# Tuning a nanobody against phosphoribosylanthranilate isomerase

The target is a bacterial N-(5'-phosphoribosyl)anthranilate isomerase, an enzyme of tryptophan biosynthesis. The site spans helices and loops, where hydrophobic side chains lie among histidines and glutamates.

Target sequence: MWVKICGLTNLHDAQTALQAGADALGFLFVGSSPRYLPHHSPHWQEWLTEIRNQRRRRAEPPQLALVMSALEELPTAWYLFDAIQWVVPEGASTGDADALRELTKLPLWIALRLPPTLSVDDALEVMRSWTPYAERFVIDTYHPNQLGGTGVVQDWRRAAQICMHAPKRVVLAGGLTPENVAAAVRTVRPAGVDVSSGVEAQVGRKDPAKVQAFIQRAKMAAEGGFG

Starting nanobody: QVQLVESGGGLVQAGGSLRLSCAASGFSLYNLSMNWFRRAPGKEREFVAAIFSSGDSTFYTDSVQGRFTISRDHAKNTVSLQMNSLRPEDTAVYYCAADRVKNGKLENYWGQGTRVTVSA

In silico complex, binder last:
């Protein structure tokens, strides 16, 4: 199971995720985010270079993802990242994705928020329109206040159908925690999982025990998961 | 008015040296990370070298490691790129660039570029 730890705001938390065995580390350049990296860490370029050095000690080094939703959010130091997670703005065309590929030559991970009213077929149609730009998809189907625990299960069944028929590999995001990730992996059977707030001690600060438990439980569930 | 201006480009023979300079006006380079990029004919812009805000530590792309040296002069508010053992493949327009957080938002600054031509 491929596991991404997102919303990293400092060197210590990035090292925690790296040492815990994350397959990708996510860094937010979304200016409205409470996890906006340049706000939290003015020296982010220097310590990201240190993370790039440290990852070389692993047989399969984690990818570093630049998470953004507008062209003006692209830093000049984009060369420090291996991929752009493009969080598709509401009503956006593909023109910005074209611009990012031309400028950076980085692969794009197309991140889509899928409202609960959107059918599987309509969701797949949206994904097909983005397929020429996507190395992979990241889907967020989370609705925390809809139907409680039963709403979460219904969202995962829809996500499972999407993953089964998607044109590219799909990473599941939204509402994941160490307590639910094993069930999410077994139900959805995604190519990967992505977590941010679910492994935090407070907004913008990771809890090392939660990070380690999340990664371990996601990977164990995939190993035992025939079904 | 905030500007980055490169200078020091020119024609040089392979094996030769050039020193590029990037001058900032309207803001201080103190505590900013600075980058050099280049764009070869028919190619996209690529990273060359960086000097970081904390401790003036440096980072280089593999193809220039050991040949190029980035440095900062705080008194002159400049960043320089010393380019030694130049190769025809180093022919490009060279740009300096920086990211600055202002009012909680990222702002990009780019120079206009200086042309370097390395003849065989």

All structures and binding effects here are computed estimates, which only experiments could confirm. Residues are numbered sequentially along each chain, without an antibody numbering scheme.

In the starting model, the nanobody's framework and binding loops (CDRs) gather around target Thr76 and Tyr79, while CDR2 also reaches the stretch from target His43 to Thr49. Each trial alters the working design, meaning the best nanobody so far, and is compared with it.

## CDR1 and CDR2

Q: What does N35I do in CDR1?

A: It is predicted to be strongly deleterious. Binder Asn35 hydrogen-bonds to target Thr76 and Tyr79 and rests against the tyrosine. The variant cannot be placed reliably on the target, possibly because isoleucine's side chain cannot make those bonds.

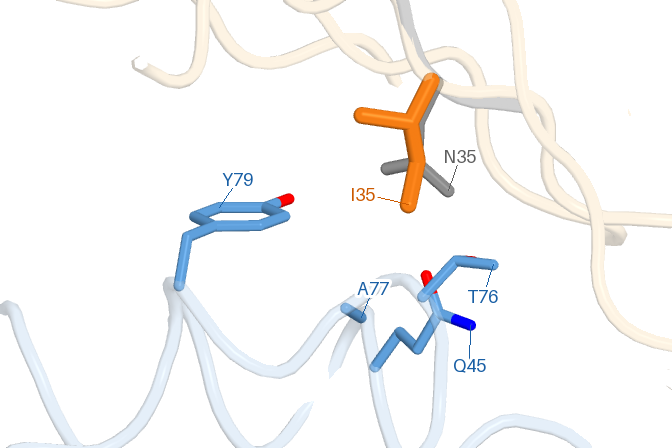
N35I beside target Thr76 and Tyr79, with the old side chain in gray, the new one in orange and target residues in blue. Only one of the repeated predictions is pictured each time, with dashes for its possible hydrogen bonds; the description keeps to bonds found in a majority of the models.

Q: How does F52Y, adding a hydroxyl in CDR2, fare?

A: The change is predicted to be neutral, so Phe52 stays. Both rings lie against target Gln45, Glu46 and Thr49. Tyrosine adds a hydrogen bond to that threonine, and binder Ser54 gains one to target Glu46, but these may only replace bonds to water.

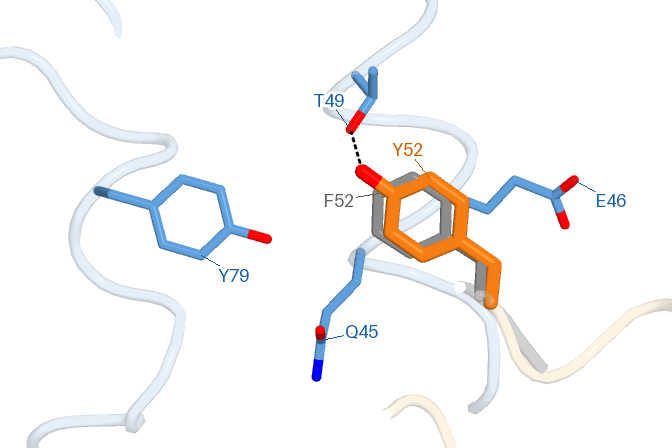
F52Y with target Gln45, Glu46, Thr49 and Tyr79.

Q: What about S57I, further along CDR2?

A: This variant outperforms the start in silico and becomes the working design. Serine's hydrogen bond to target Glu46 gives way to packing against the same residue, and binder Phe37 gains contact with target Trp78. Isoleucine may suit the nonpolar stem of the glutamate.

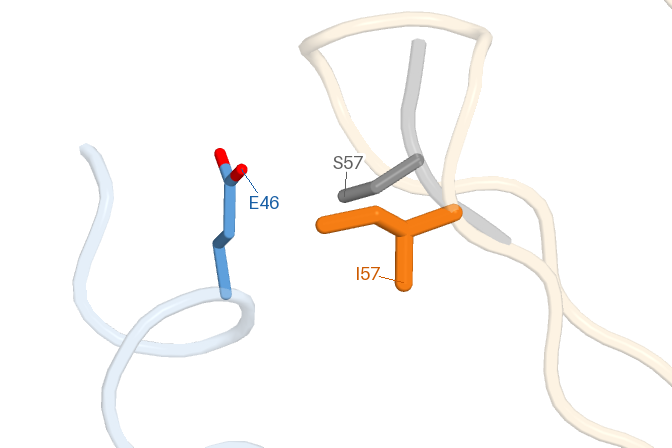
S57I next to target Glu46.

Q: What happens when S33D in CDR1 is paired with S53R in CDR2?

A: The pair is predicted to be neutral and is not kept. Binder Ser33 only grazes target Gln45, whereas aspartate presses against it and brings a negative charge near target Glu46. Binder Arg53 retains serine's hydrogen bond to target His43, adds packing there and forms a salt bridge with Glu46. Attraction and repulsion may cancel.

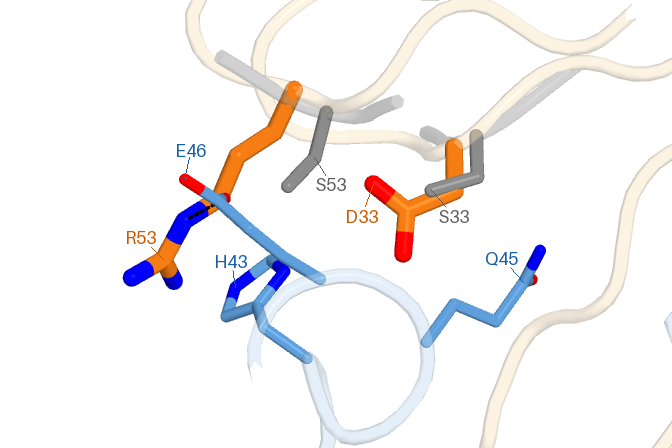
S33D and S53R with target His43, Gln45 and Glu46.

## The center of the interface and its neighbors

Q: What is the effect of D99Q in CDR3?

A: It underperforms heavily in silico. Binder Asp99 sits against target Pro75 and Thr76, hydrogen-bonding to the threonine's backbone and side chain. With glutamine, no dependable binding arrangement emerges, which suggests that this spot needs the short carboxylate's geometry or charge.

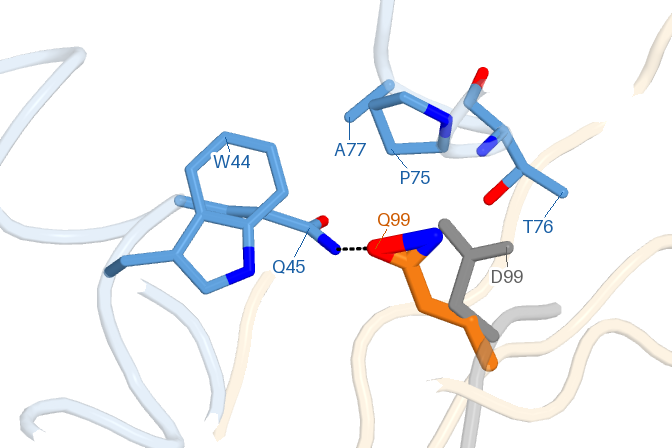
D99Q with target Gln45, Pro75, Thr76 and Ala77.

Q: How does S33E behave on its own in CDR1?

A: It is predicted to be deleterious. Where serine hardly reaches target Gln45, glutamate packs against it and hydrogen-bonds to target His43. It also approaches target Glu46, and the repulsion plausibly outweighs those gains, with no added arginine to compensate this time.

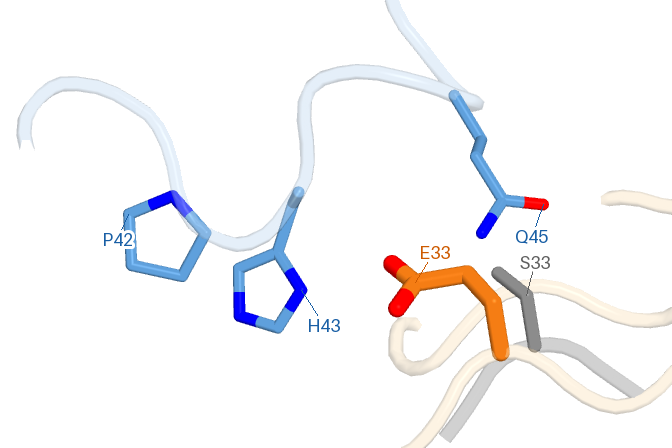
S33E near target Pro42, His43 and Gln45.

Q: Does A50S in CDR2 make a difference?

A: Yes, it underperforms the working design in silico. Either side chain just brushes target Tyr79, so the local contacts offer little explanation. Elsewhere, binder Phe37 loses its contact with target Trp78.

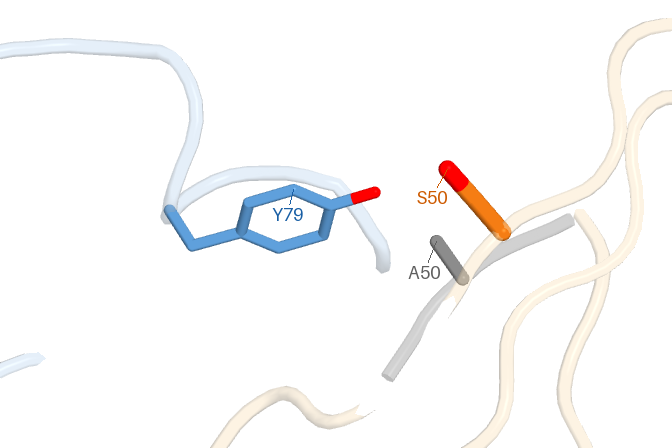
A50S beside target Tyr79.

Q: What do D99P and L106F do together in CDR3?

A: They are predicted to be strongly deleterious. In the working design, Asp99 bonds to target Thr76, while binder Leu106 touches target Phe29, Pro38 and Pro75 and hydrogen-bonds through its backbone to target Tyr36. The variant yields no trustworthy complex. Losing the aspartate is a likely cause given D99Q, but this trial cannot separate the changes.

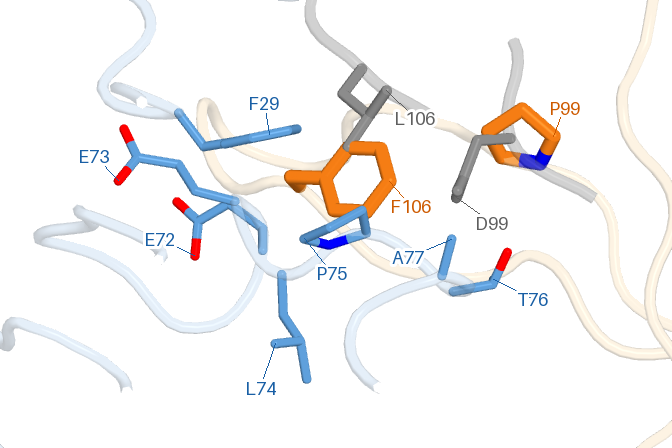
D99P and L106F laid onto the earlier design's pose, with target Phe29 and Glu72 through Ala77.

Q: And L106I alone?

A: This change is predicted to be neutral, and leucine stays. Isoleucine preserves the packing against target Phe29, Pro38 and Pro75, along with the backbone bond to target Tyr36. This hydrophobic patch seems to accept either branching pattern.

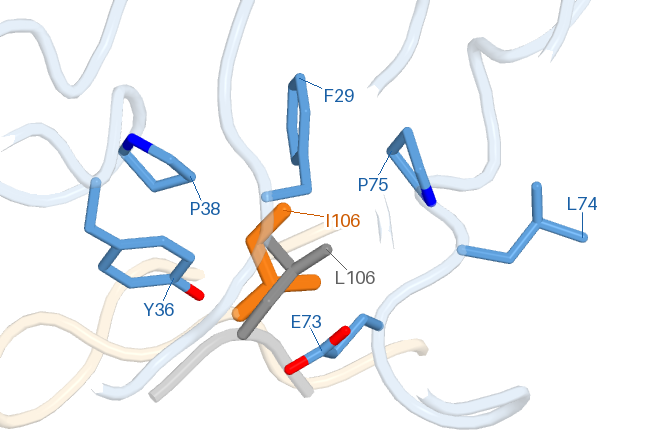
L106I among target Phe29, Tyr36, Pro38 and Pro75.

## CDR2 beside target Glu46

Q: What follows from S54H?

A: The variant underperforms in silico. Serine scarcely meets target Glu46, while histidine packs against it. Further away, binder Glu44 comes against target Glu102, a like charge, and binder Asn108 loses its hydrogen bond to the backbone of target Leu74. The cost may therefore be indirect.

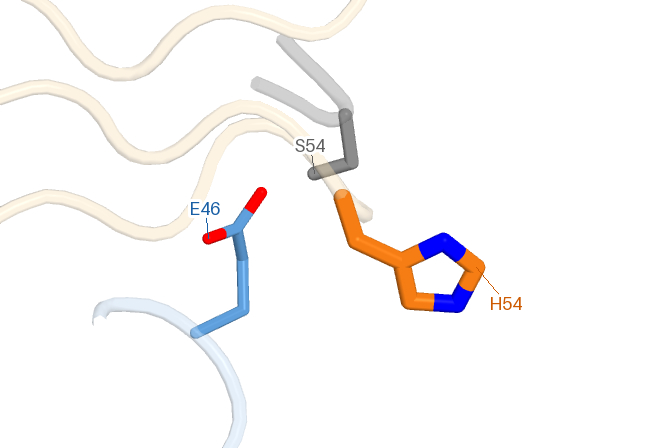
S54H next to target Glu46.

Q: How does F52L, which removes the aromatic ring, compare?

A: It is predicted to be neutral and is not carried forward. Phenylalanine contacts target Gln45 and Thr49 in the working design, whereas leucine leans on Glu46. Binder Asp99 gains a hydrogen bond to target Gln45. The shifts at binder Glu44 and Asn108 seen with S54H recur, so they alone may not explain that earlier result.

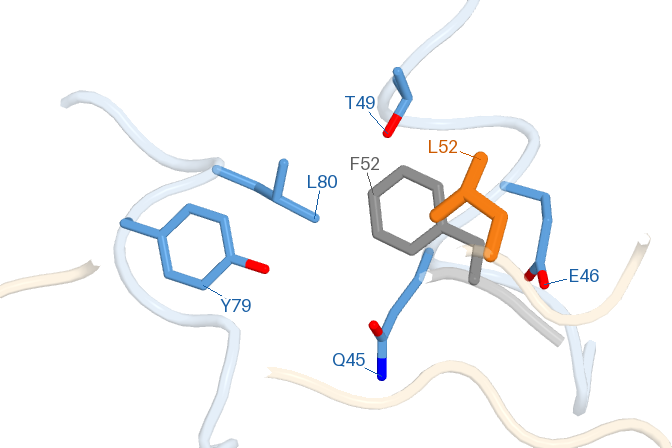
F52L with target Gln45, Glu46, Thr49, Tyr79 and Leu80.

## CDR3 along the target's loops

Q: What does the bulkier side chain of N108W do?

A: The variant outperforms the working design by a wide margin in silico and replaces it. Binder Asn108 hydrogen-bonds to the backbone of target Leu74 and touches Thr76. Tryptophan does both and also covers target Leu74 and Pro75, so its advantage probably comes from combining a hydrogen-bond donor with a broad nonpolar face. Among other shifts, binder Phe52 leaves target Thr49 and meets Tyr79 and Leu80.

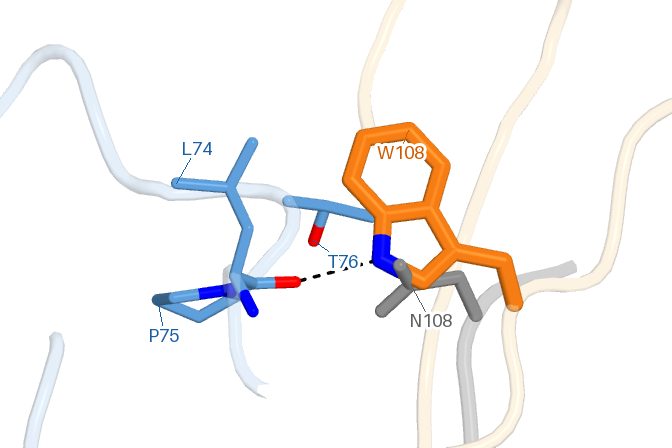
N108W against target Leu74, Pro75 and Thr76.

Q: What comes of combining S54G in CDR2 with G104N in CDR3?

A: The pair is predicted to be beneficial, and both changes join the working design. Binder Gly104 only skims target Gly31 and Tyr36, while asparagine packs against Gly31 and hydrogen-bonds to target His39. Binder position 54 loses a backbone bond to target Glu46, but binder Asp56 gains one, and binder Glu44 forms a salt bridge with target Lys105. Neither change is tested alone, so neither can take the credit.

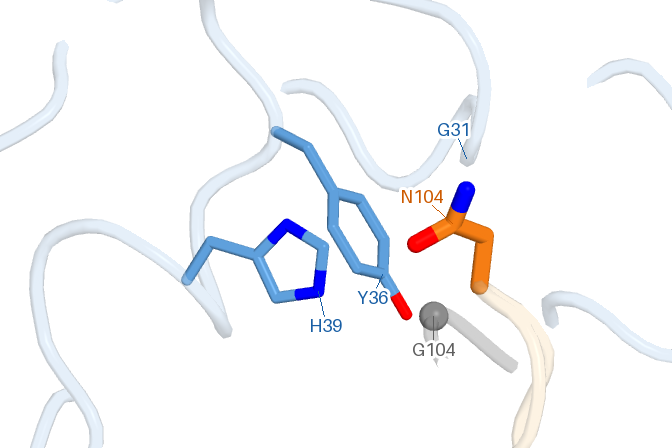
G104N with target Gly31, Tyr36 and His39.

## Charge and polarity in CDR2 and CDR3

Q: How does F52R fare near the acidic target Glu46?

A: It is predicted to be strongly deleterious. Binder Phe52 now nestles among target Gln45, Glu46, Tyr79 and Leu80, and the arginine variant has no reliable placement. Burying a charge among those hydrophobic neighbors may cost more than the glutamate can repay.

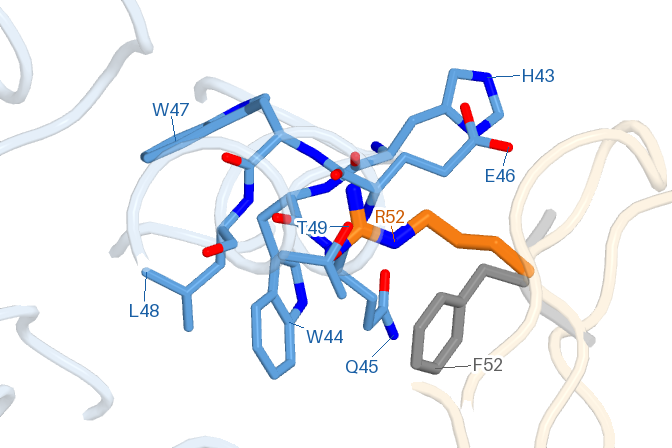
F52R laid onto the earlier design's pose, with target His43 through Thr49.

Q: What happens when K105M removes a charge from CDR3?

A: The change is predicted to be neutral, so lysine remains. Binder Lys105 packs against target Glu72 and forms a salt bridge with it. Methionine gives up the bridge but touches both target Glu72 and Glu73, apparently an even trade.

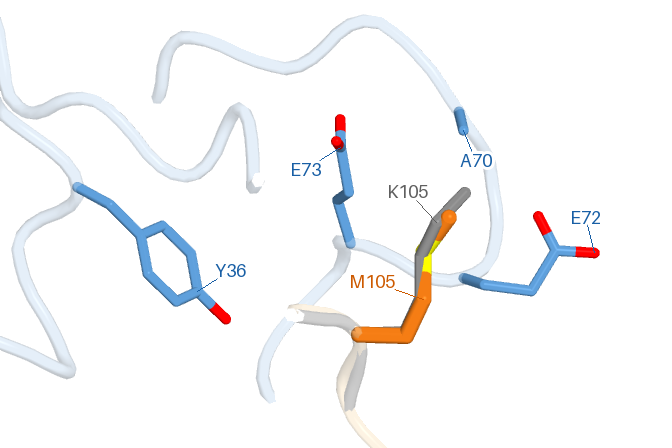
K105M near target Tyr36, Ala70, Glu72 and Glu73.

Q: What about F52Q, polar but uncharged?

A: It underperforms sharply in silico. Glutamine exchanges the ring's packing for hydrogen bonds to target Thr49 and the backbone of Gln45. Although some contacts appear elsewhere, binder Asn35 and Phe37 both lose hold of target Tyr79. With tyrosine and leucine tolerated in earlier working designs, hydrophobic bulk seems to be what position 52 needs.

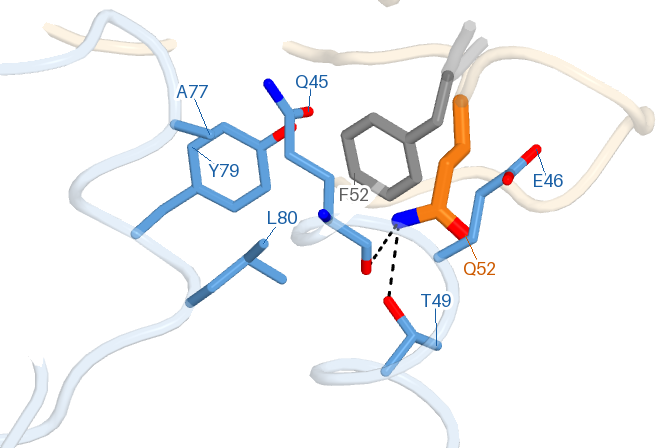
F52Q with target Gln45, Glu46, Thr49, Tyr79 and Leu80.

Q: What does S53R do without a partner change?

A: It is predicted to be neutral, leaving the working design as it is. Serine's hydrogen bond to target His43 is replaced by packing against target Pro42 and His43. The salt bridge to target Glu46 seen alongside S33D does not appear.

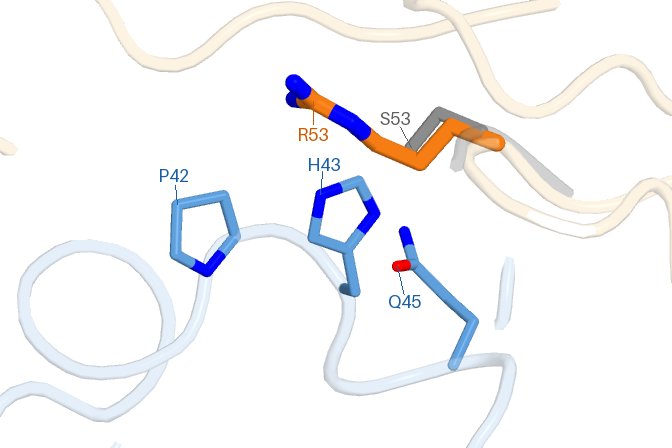
S53R beside target Pro42, His43 and Gln45.

## The whole interface

The best design carries S54G, S57I, G104N and N108W. It far outperforms the start in silico, and its interface is predicted with confidence.

Final sequence: QVQLVESGGGLVQAGGSLRLSCAASGFSLYNLSMNWFRRAPGKEREFVAAIFSGGDITFYTDSVQGRFTISRDHAKNTVSLQMNSLRPEDTAVYYCAADRVKNNKLEWYWGQGTRVTVSA

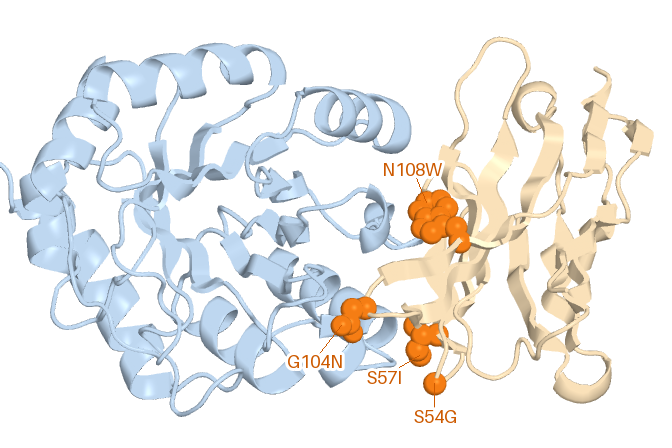
The whole final complex, with the target in pale blue, the binder in pale orange and side chains that differ from the start as orange spheres.

The predictions favor a binder that meets target Thr76 and Tyr79 with short polar side chains, Asn35 and Asp99, while binder Phe37, Phe47 and Phe59 surround the tyrosine. They favor tryptophan at binder position 108, lying along target Leu74 to Thr76, and a hydrophobic or aromatic residue at position 52. Isoleucine suits binder position 57, leucine or isoleucine suits 106, and Gly54 with Asn104 is favored as a pair. Binder positions 53 and 105 tolerate the alternatives tried.

The models disfavor the replacements tried at binder Asn35 and Asp99, arginine or glutamine at 52, serine at 50, histidine at 54, and an uncompensated acid at 33 near target Glu46. Above all, they favor keeping the central hydrogen bonds intact while extending nonpolar contact around them.